A phenylalanine in a surface loop stood at the centre of the site on this target, a putative amidase domain-containing protein from Bacilli. The binder was a nanobody, numbered sequentially along its chain. All structures and binding outcomes here were computed, and none was measured experimentally.

Target sequence: MPTYNRMAAVAYANRWWDSFNPEYPVFRDDCTNFISQCLRAGGAPMRGAPNRGQGWWMIGQPERWSYSWSVAHSLRWYLETSTQGLRATRVSSASELQLGDVIFYDFTGDGRIDHSTIVTRIEQGVPYVNAHTSNSSDRIYTYEDSSAYTPNMQYYYYHIEDEF

Starting nanobody: QVQLQESGGGLVQPGGSLRLSCAASGSITSIYMTGWYRQAPGKQREQVATIRRKGRIHYADSVKGRFTISRDNAKNTVYLQMNSLKPEDTAVYYCNAIYEEDEIYLGWSWGQGTQVTVSS

Here is the predicted structure of the unmutated complex.
Amino acid sequence: MPTYNRMAAVAYANRWWDSFNPEYPVFRDDCTNFISQCLRAGGAPMRGAPNRGQGWWMIGQPERWSYSWSVAHSLRWYLETSTQGLRATRVSSASELQLGDVIFYDFTGDGRIDHSTIVTRIEQGVPYVNAHTSNSSDRIYTYEDSSAYTPNMQYYYYHIEDEF
Amino acid sequence: QVQLQESGGGLVQPGGSLRLSCAASGSITSIYMTGWYRQAPGKQREQVATIRRKGRIHYADSVKGRFTISRDNAKNTVYLQMNSLKPEDTAVYYCNAIYEEDEIYLGWSWGQGTQVTVSS
Repeated sequence: MPTYNRMAAVAYANRWWDSFNPEYPVFRDDCTNFISQCLRAGGAPMRGAPNRGQGWWMIGQPERWSYSWSVAHSLRWYLETSTQGLRATRVSSASELQLGDVIFYDFTGDGRIDHSTIVTRIEQGVPYVNAHTSNSSDRIYTYEDSSAYTPNMQYYYYHIEDEF
Repeated sequence: QVQLQESGGGLVQPGGSLRLSCAASGSITSIYMTGWYRQAPGKQREQVATIRRKGRIHYADSVKGRFTISRDNAKNTVYLQMNSLKPEDTAVYYCNAIYEEDEIYLGWSWGQGTQVTVSS
């Protein structure tokens, strides 16, 4: 039974947070592509190719990937609805997250996801995250120091399921 | 869109030095990042050193303190000064650029590679 290797995902996030892996495309807004790479490094299986609107997948250069691979809003909805392979359970607080889990951010509270991060350290129930765009390592999950932060900020916490 | 030409590889003894050069041509104003990756036989390409358009530099842990990346914007050339070379640095070294392809994508461009061999 394949399982999510949380330590491999975290190791990937720590290796590549400030650089780009040439096995993958690079985007101007790269945050979700980076998270997808981390999940893939943790063993998450791809599904749904070649339909960009279905599943979660990326295949070879150039320009072949699902929307859920590269777009934060789409990845969140894939995690919300997936019943096979890469799956997640939405949890109500950051203290329920484990290493390798994912957080989505709606900076303005308008219902559209703007950013995504991966949990790489937990200290006394508080997650710290890595991300691309802006490249971040070991950053407190709240993003309250971000110029994009607003009082209407909404967090969406996803526990990645251990079994695929 | 962006063409890259490396030079400066060769055979060197342990503890020696080499300087790699990478000249860029084409759509050079679109370059977001330039750098060096290397690939030993049977291994995946690994990042060695990169320099972003705005000057931020990143080194792989295995080369910190020994390698220095620099850029000459007038010549559109990026250099990798490699000091205190070790046998484990033996690899084909590729210059690369990440360039702004459009409003969404960044493109990769690669040189043909230059062999660096460190052996006594």

That phenylalanine, target F20, was surrounded by binder Y32 and M33 from CDR1 and I98 and W108 from CDR3. On one side, R52 and R56 of CDR2 formed salt bridges with target D18. On the other, CDR3 ran along target V26, F27 and R28, held by backbone hydrogen bonds and a salt bridge from binder E100 to R28. Substituted positions below are always the binder's.

Round 1 made D102A and E103D in CDR3, and the result was probably a worse binder. D103 kept the backbone hydrogen bond to target R28, but A102 lost its own and made no steady contact. Removing an acid near the arginine may have contributed. The starting design stayed.

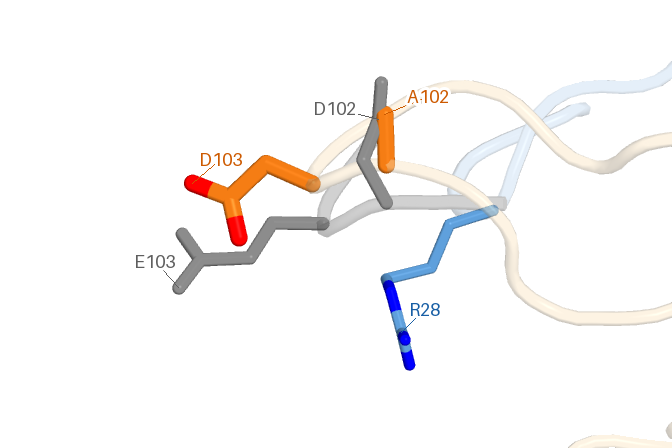
D102A and E103D beside target R28, with old side chains gray, new ones orange and target residues blue. Dashes in these pictures mark polar contacts in a single prediction; some don't hold up in repeat predictions, and the text doesn't count them.

With I104D and L106R in round 2, the predicted hold on the target was about unchanged. Both positions kept their backbone hydrogen bonds, which need no particular side chain. R106 still lay against target V26 and R28, but left F27 and brought like charges together. Both salt bridges to D18 also disappeared, so the contacts did not explain the even result. Neither substitution was kept.

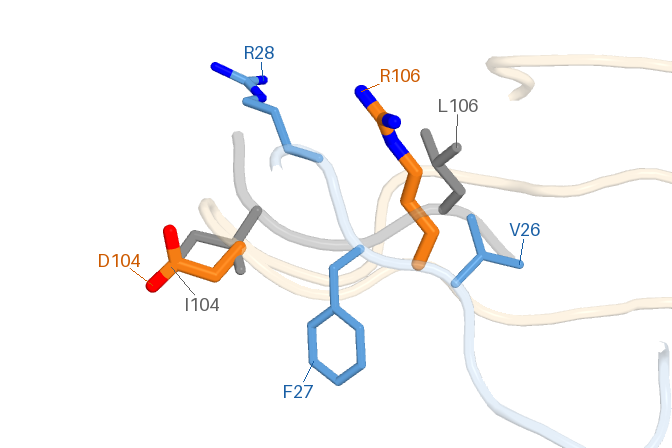
I104D and L106R with target V26, F27 and R28.

Round 3 compared I104L and Y105L with the starting design, and the prediction was better. I104 had offered only a backbone bond to target R28. L104 kept it and also packed against F27 and W65, while L105 covered those same rings as the tyrosine had. Two leucines on this aromatic patch plausibly buried more nonpolar surface, offsetting a few contacts lost elsewhere in CDR3. This became the best design so far.

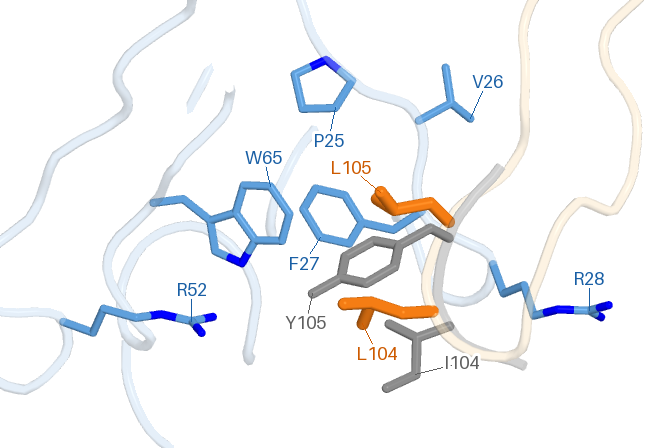
I104L and Y105L with target F27, R28, W65 and their neighbours.

After I98L and L106Y in round 4, predicted binding was stronger. In the preceding design, I98 had reached only target F20, whereas L98 also met V26. Y106 kept the backbone bond to V26 and the packing on V26 and R28, and recovered F27. Binder W108 regained a hydrogen bond to the backbone of target Y24. Fuller packing along the loop was a likely cause, though neither substitution could be credited alone. Both were carried forward, giving a new best design so far.

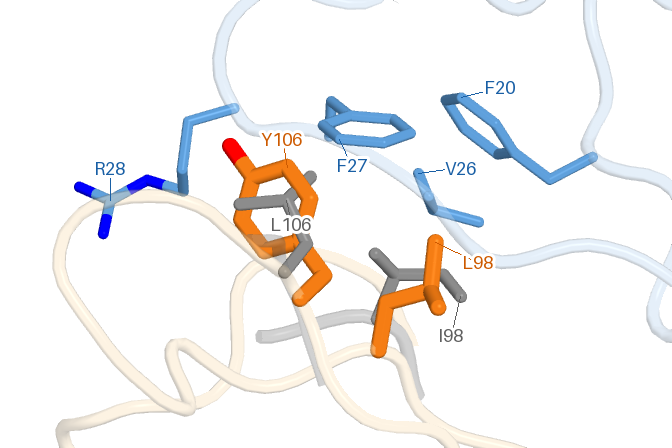
I98L and L106Y with target F20, V26, F27 and R28.

Round 5 tried L98F and Y106S, which gave what was probably a far worse binder. The variant could not be placed reliably on the target. Phenylalanine may have crowded the leucine's space against F20 and V26, and serine was too small to span V26 to R28. The round 4 design stayed.

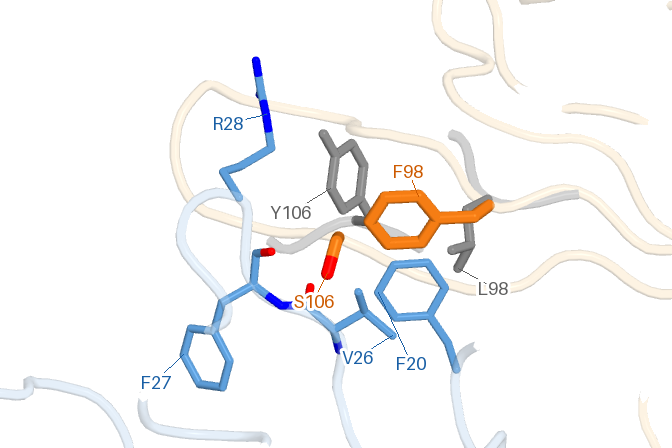
L98F and Y106S laid onto the earlier pose, with target F20, V26, F27 and R28.

With R56K and Y106V in round 6, the modelled grip loosened greatly, and no dependable arrangement emerged. Lysine kept the charge that had paired with target D18, though not arginine's forked hydrogen-bonding group. Valine, although hydrophobic, presumably lacked the tyrosine's reach. Both were dropped.

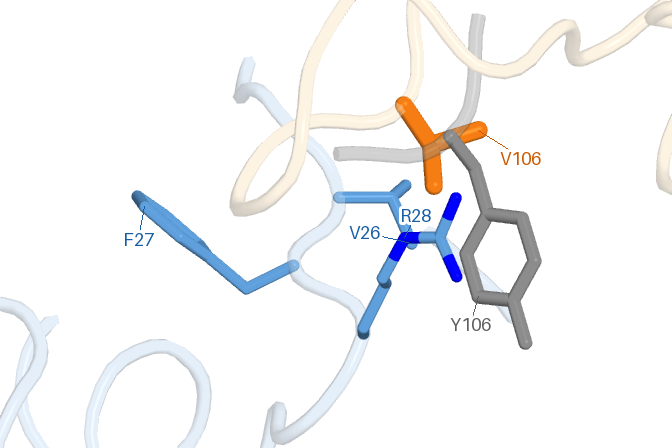
Y106V with target V26, F27 and R28.

Round 7 set L98R and D102G against the best design so far, and the prediction was far worse. The binder's position became uncertain. Arginine would have put a charge against nonpolar target F20 and V26, and glycine may have loosened the turn that bonded to R28. The pair was discarded.

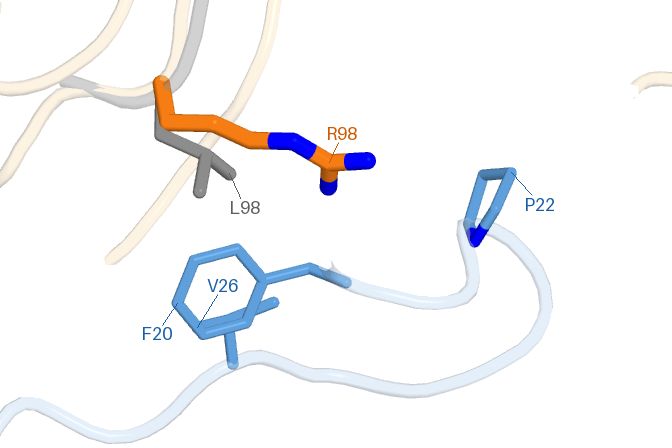
L98R laid onto the earlier pose, with target F20, P22 and V26.

After L104V and L105F in round 8, expected binding was weaker. Both residues still covered target F27 and W65, and F105 added E63, so local contacts gave no clear reason. Farther away, binder Y37 left target W16, and binder R52 lost its bonds to D18 and N135, suggesting a small shift in seating. The leucines stayed.

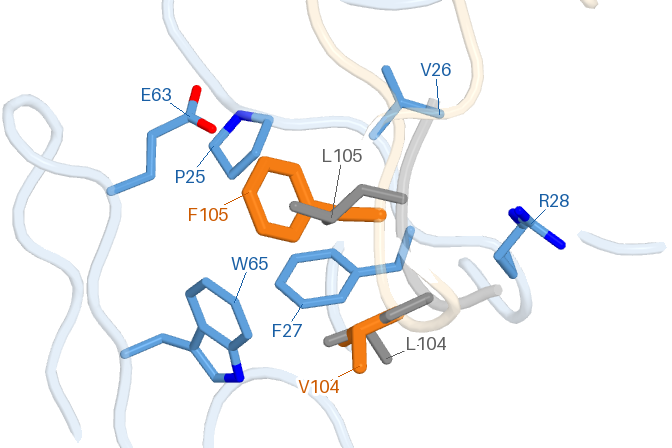
L104V and L105F with target F27, E63, W65 and nearby residues.

Round 9 introduced L104Y and Y106T, probably making a far worse binder. Both backbone bonds survived, but Y104 no longer packed against target F27 and W65, and T106 gave up the tyrosine's packing on V26, F27 and R28. The distant losses of round 8 recurred. Backbone pairing apparently could not make up for the missing side-chain cover, and the variant was set aside.

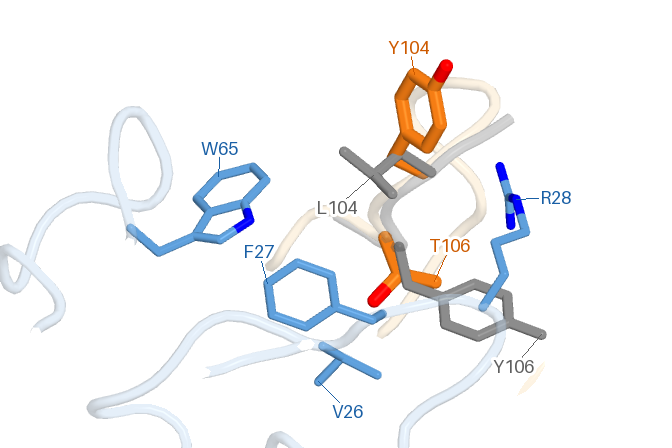
L104Y and Y106T with target V26, F27, R28 and W65.

With R56H and L98S in round 10, the computed hold slackened sharply, leaving no trustworthy model of the complex. Histidine, shorter and mostly neutral, was an unlikely replacement in the salt bridge to target D18. Serine removed the hydrophobic bulk against F20 and V26. Either could have been responsible, and neither was kept.

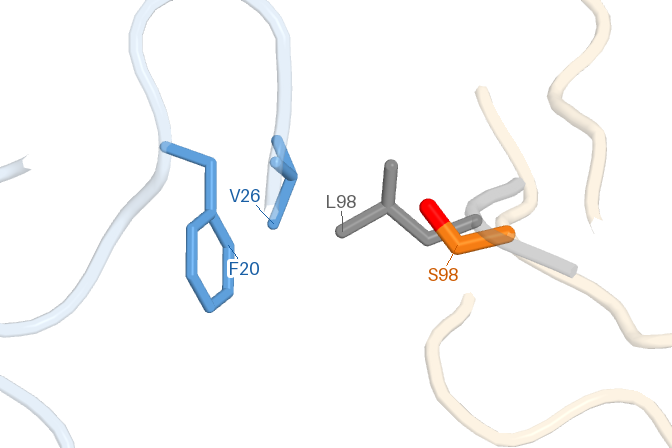
L98S laid onto the earlier pose, with target F20 and V26.

Round 11 compared L105E and W108F with the best design so far, and the prediction was far worse. No binding geometry was well supported. Glutamate would have set a charge against target F27 and W65. W108 had spanned F20, N21, P22 and V26 and bonded to the Y24 backbone, whereas phenylalanine is smaller and lacks the ring NH. Both were rejected.

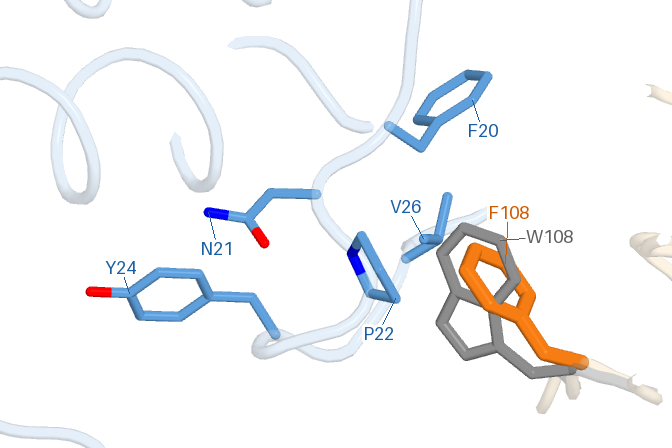
W108F laid onto the earlier pose, with target F20, N21, P22, Y24 and V26.

After E100K and L105Y in round 12, predicted binding was weaker. K100 replaced the salt bridge to target R28 with a like-charge encounter, a plausible penalty. Y105 touched W65 but not F27, although tyrosine had reached both in the starting design. The best design so far was unchanged.

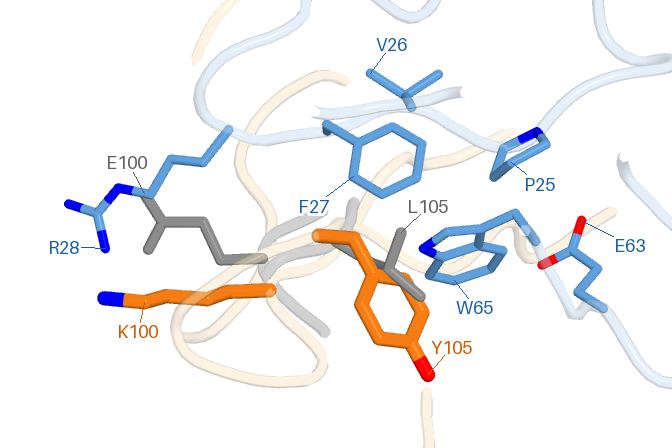
E100K and L105Y with target F27, R28, W65 and surrounding residues.

Round 13 made M33E in CDR1 and E100P in CDR3, and the result was probably a worse binder. E33 only grazed target F20, where methionine had packed, and P100 lost the salt bridge and nearly all contact with R28. New hydrogen bonds from binder Q47 and H58 to target R15 apparently did not compensate. Neither substitution went forward.

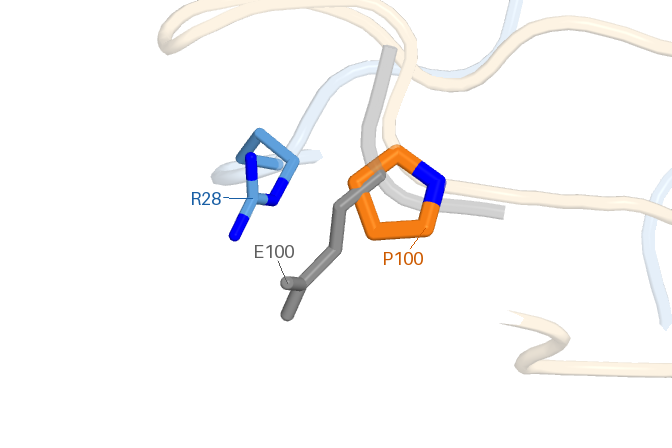
E100P beside target R28.

With Y32F and L105I in round 14, the expected hold stayed about the same. F32 drew back from target F20, while I105 covered F27 and W65 as leucine had. The Y37 and R52 contacts lost in round 8 were lost here too, so they were unlikely to explain that earlier decline alone. The round 4 design was retained.

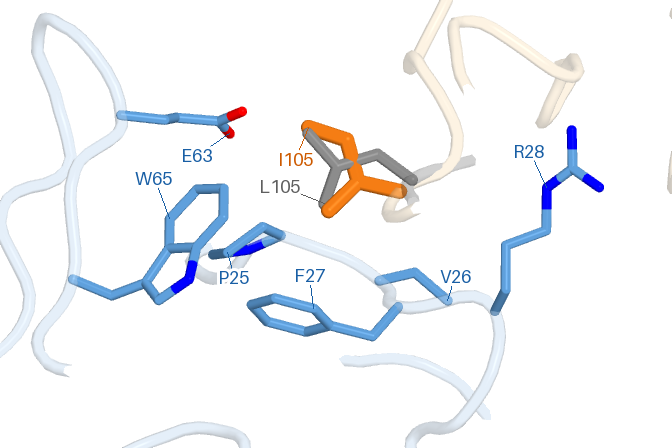
L105I with target F27, W65 and adjacent residues.

Round 15 set L105W and Y106S against the best design so far, and the prediction was far worse. The binder had no convincing placement. Tryptophan may have been too bulky beside target F27 and W65, and serine again removed the ring lying over V26 to R28. The pair was not kept.

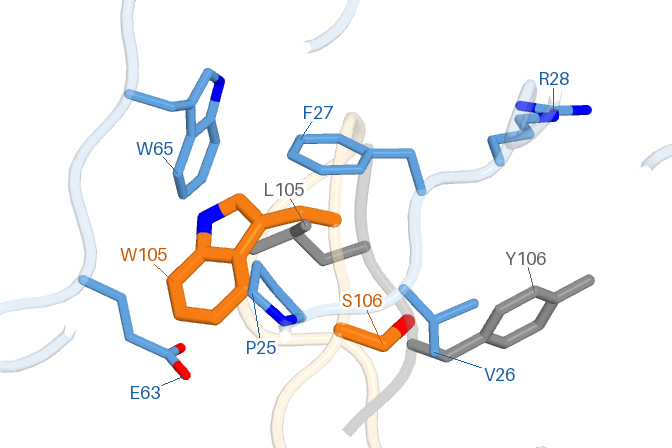
L105W and Y106S with target V26, F27, R28, W65 and their neighbours.

The best design overall came from round 4 and carried I98L, I104L, Y105L and L106Y. It was predicted to bind far better than the start, with moderate confidence in the modelled interface.

Final nanobody: QVQLQESGGGLVQPGGSLRLSCAASGSITSIYMTGWYRQAPGKQREQVATIRRKGRIHYADSVKGRFTISRDNAKNTVYLQMNSLKPEDTAVYYCNALYEEDELLYGWSWGQGTQVTVSS

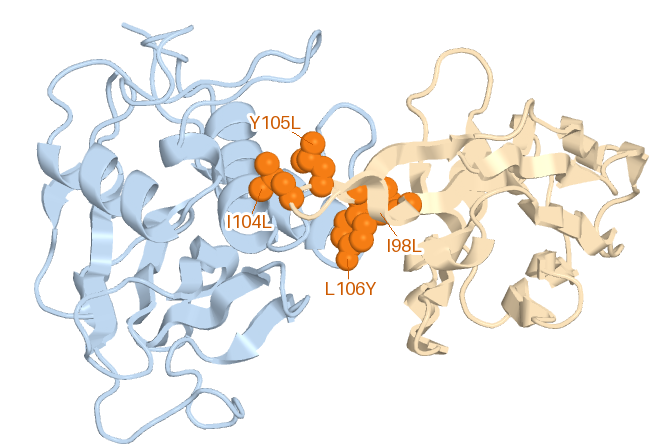
The final complex, with the target pale blue, the binder pale orange and the changed side chains as orange spheres.

The predictions favored close nonpolar cover of target F20, V26, F27 and W65, with CDR3 paired to the backbone of V26 and R28. On the binder, that meant leucine at 98 and 104, leucine or isoleucine at 105, and a long side chain, preferably tyrosine, at 106. They also favored keeping M33 and W108 against F20, with complementary charges at the edges: E100 facing target R28, D102 nearby, and arginines facing D18.

Designs were predicted to fare worst with serine, threonine or valine at 106, with an aromatic, charged or small residue at 98, or with glutamate or tryptophan at 105. Replacing the acid at 100 also accompanied weaker predicted binding. Because substitutions always came in pairs, these preferences were inferences, best supported where several different pairings agreed, as at 98 and 106.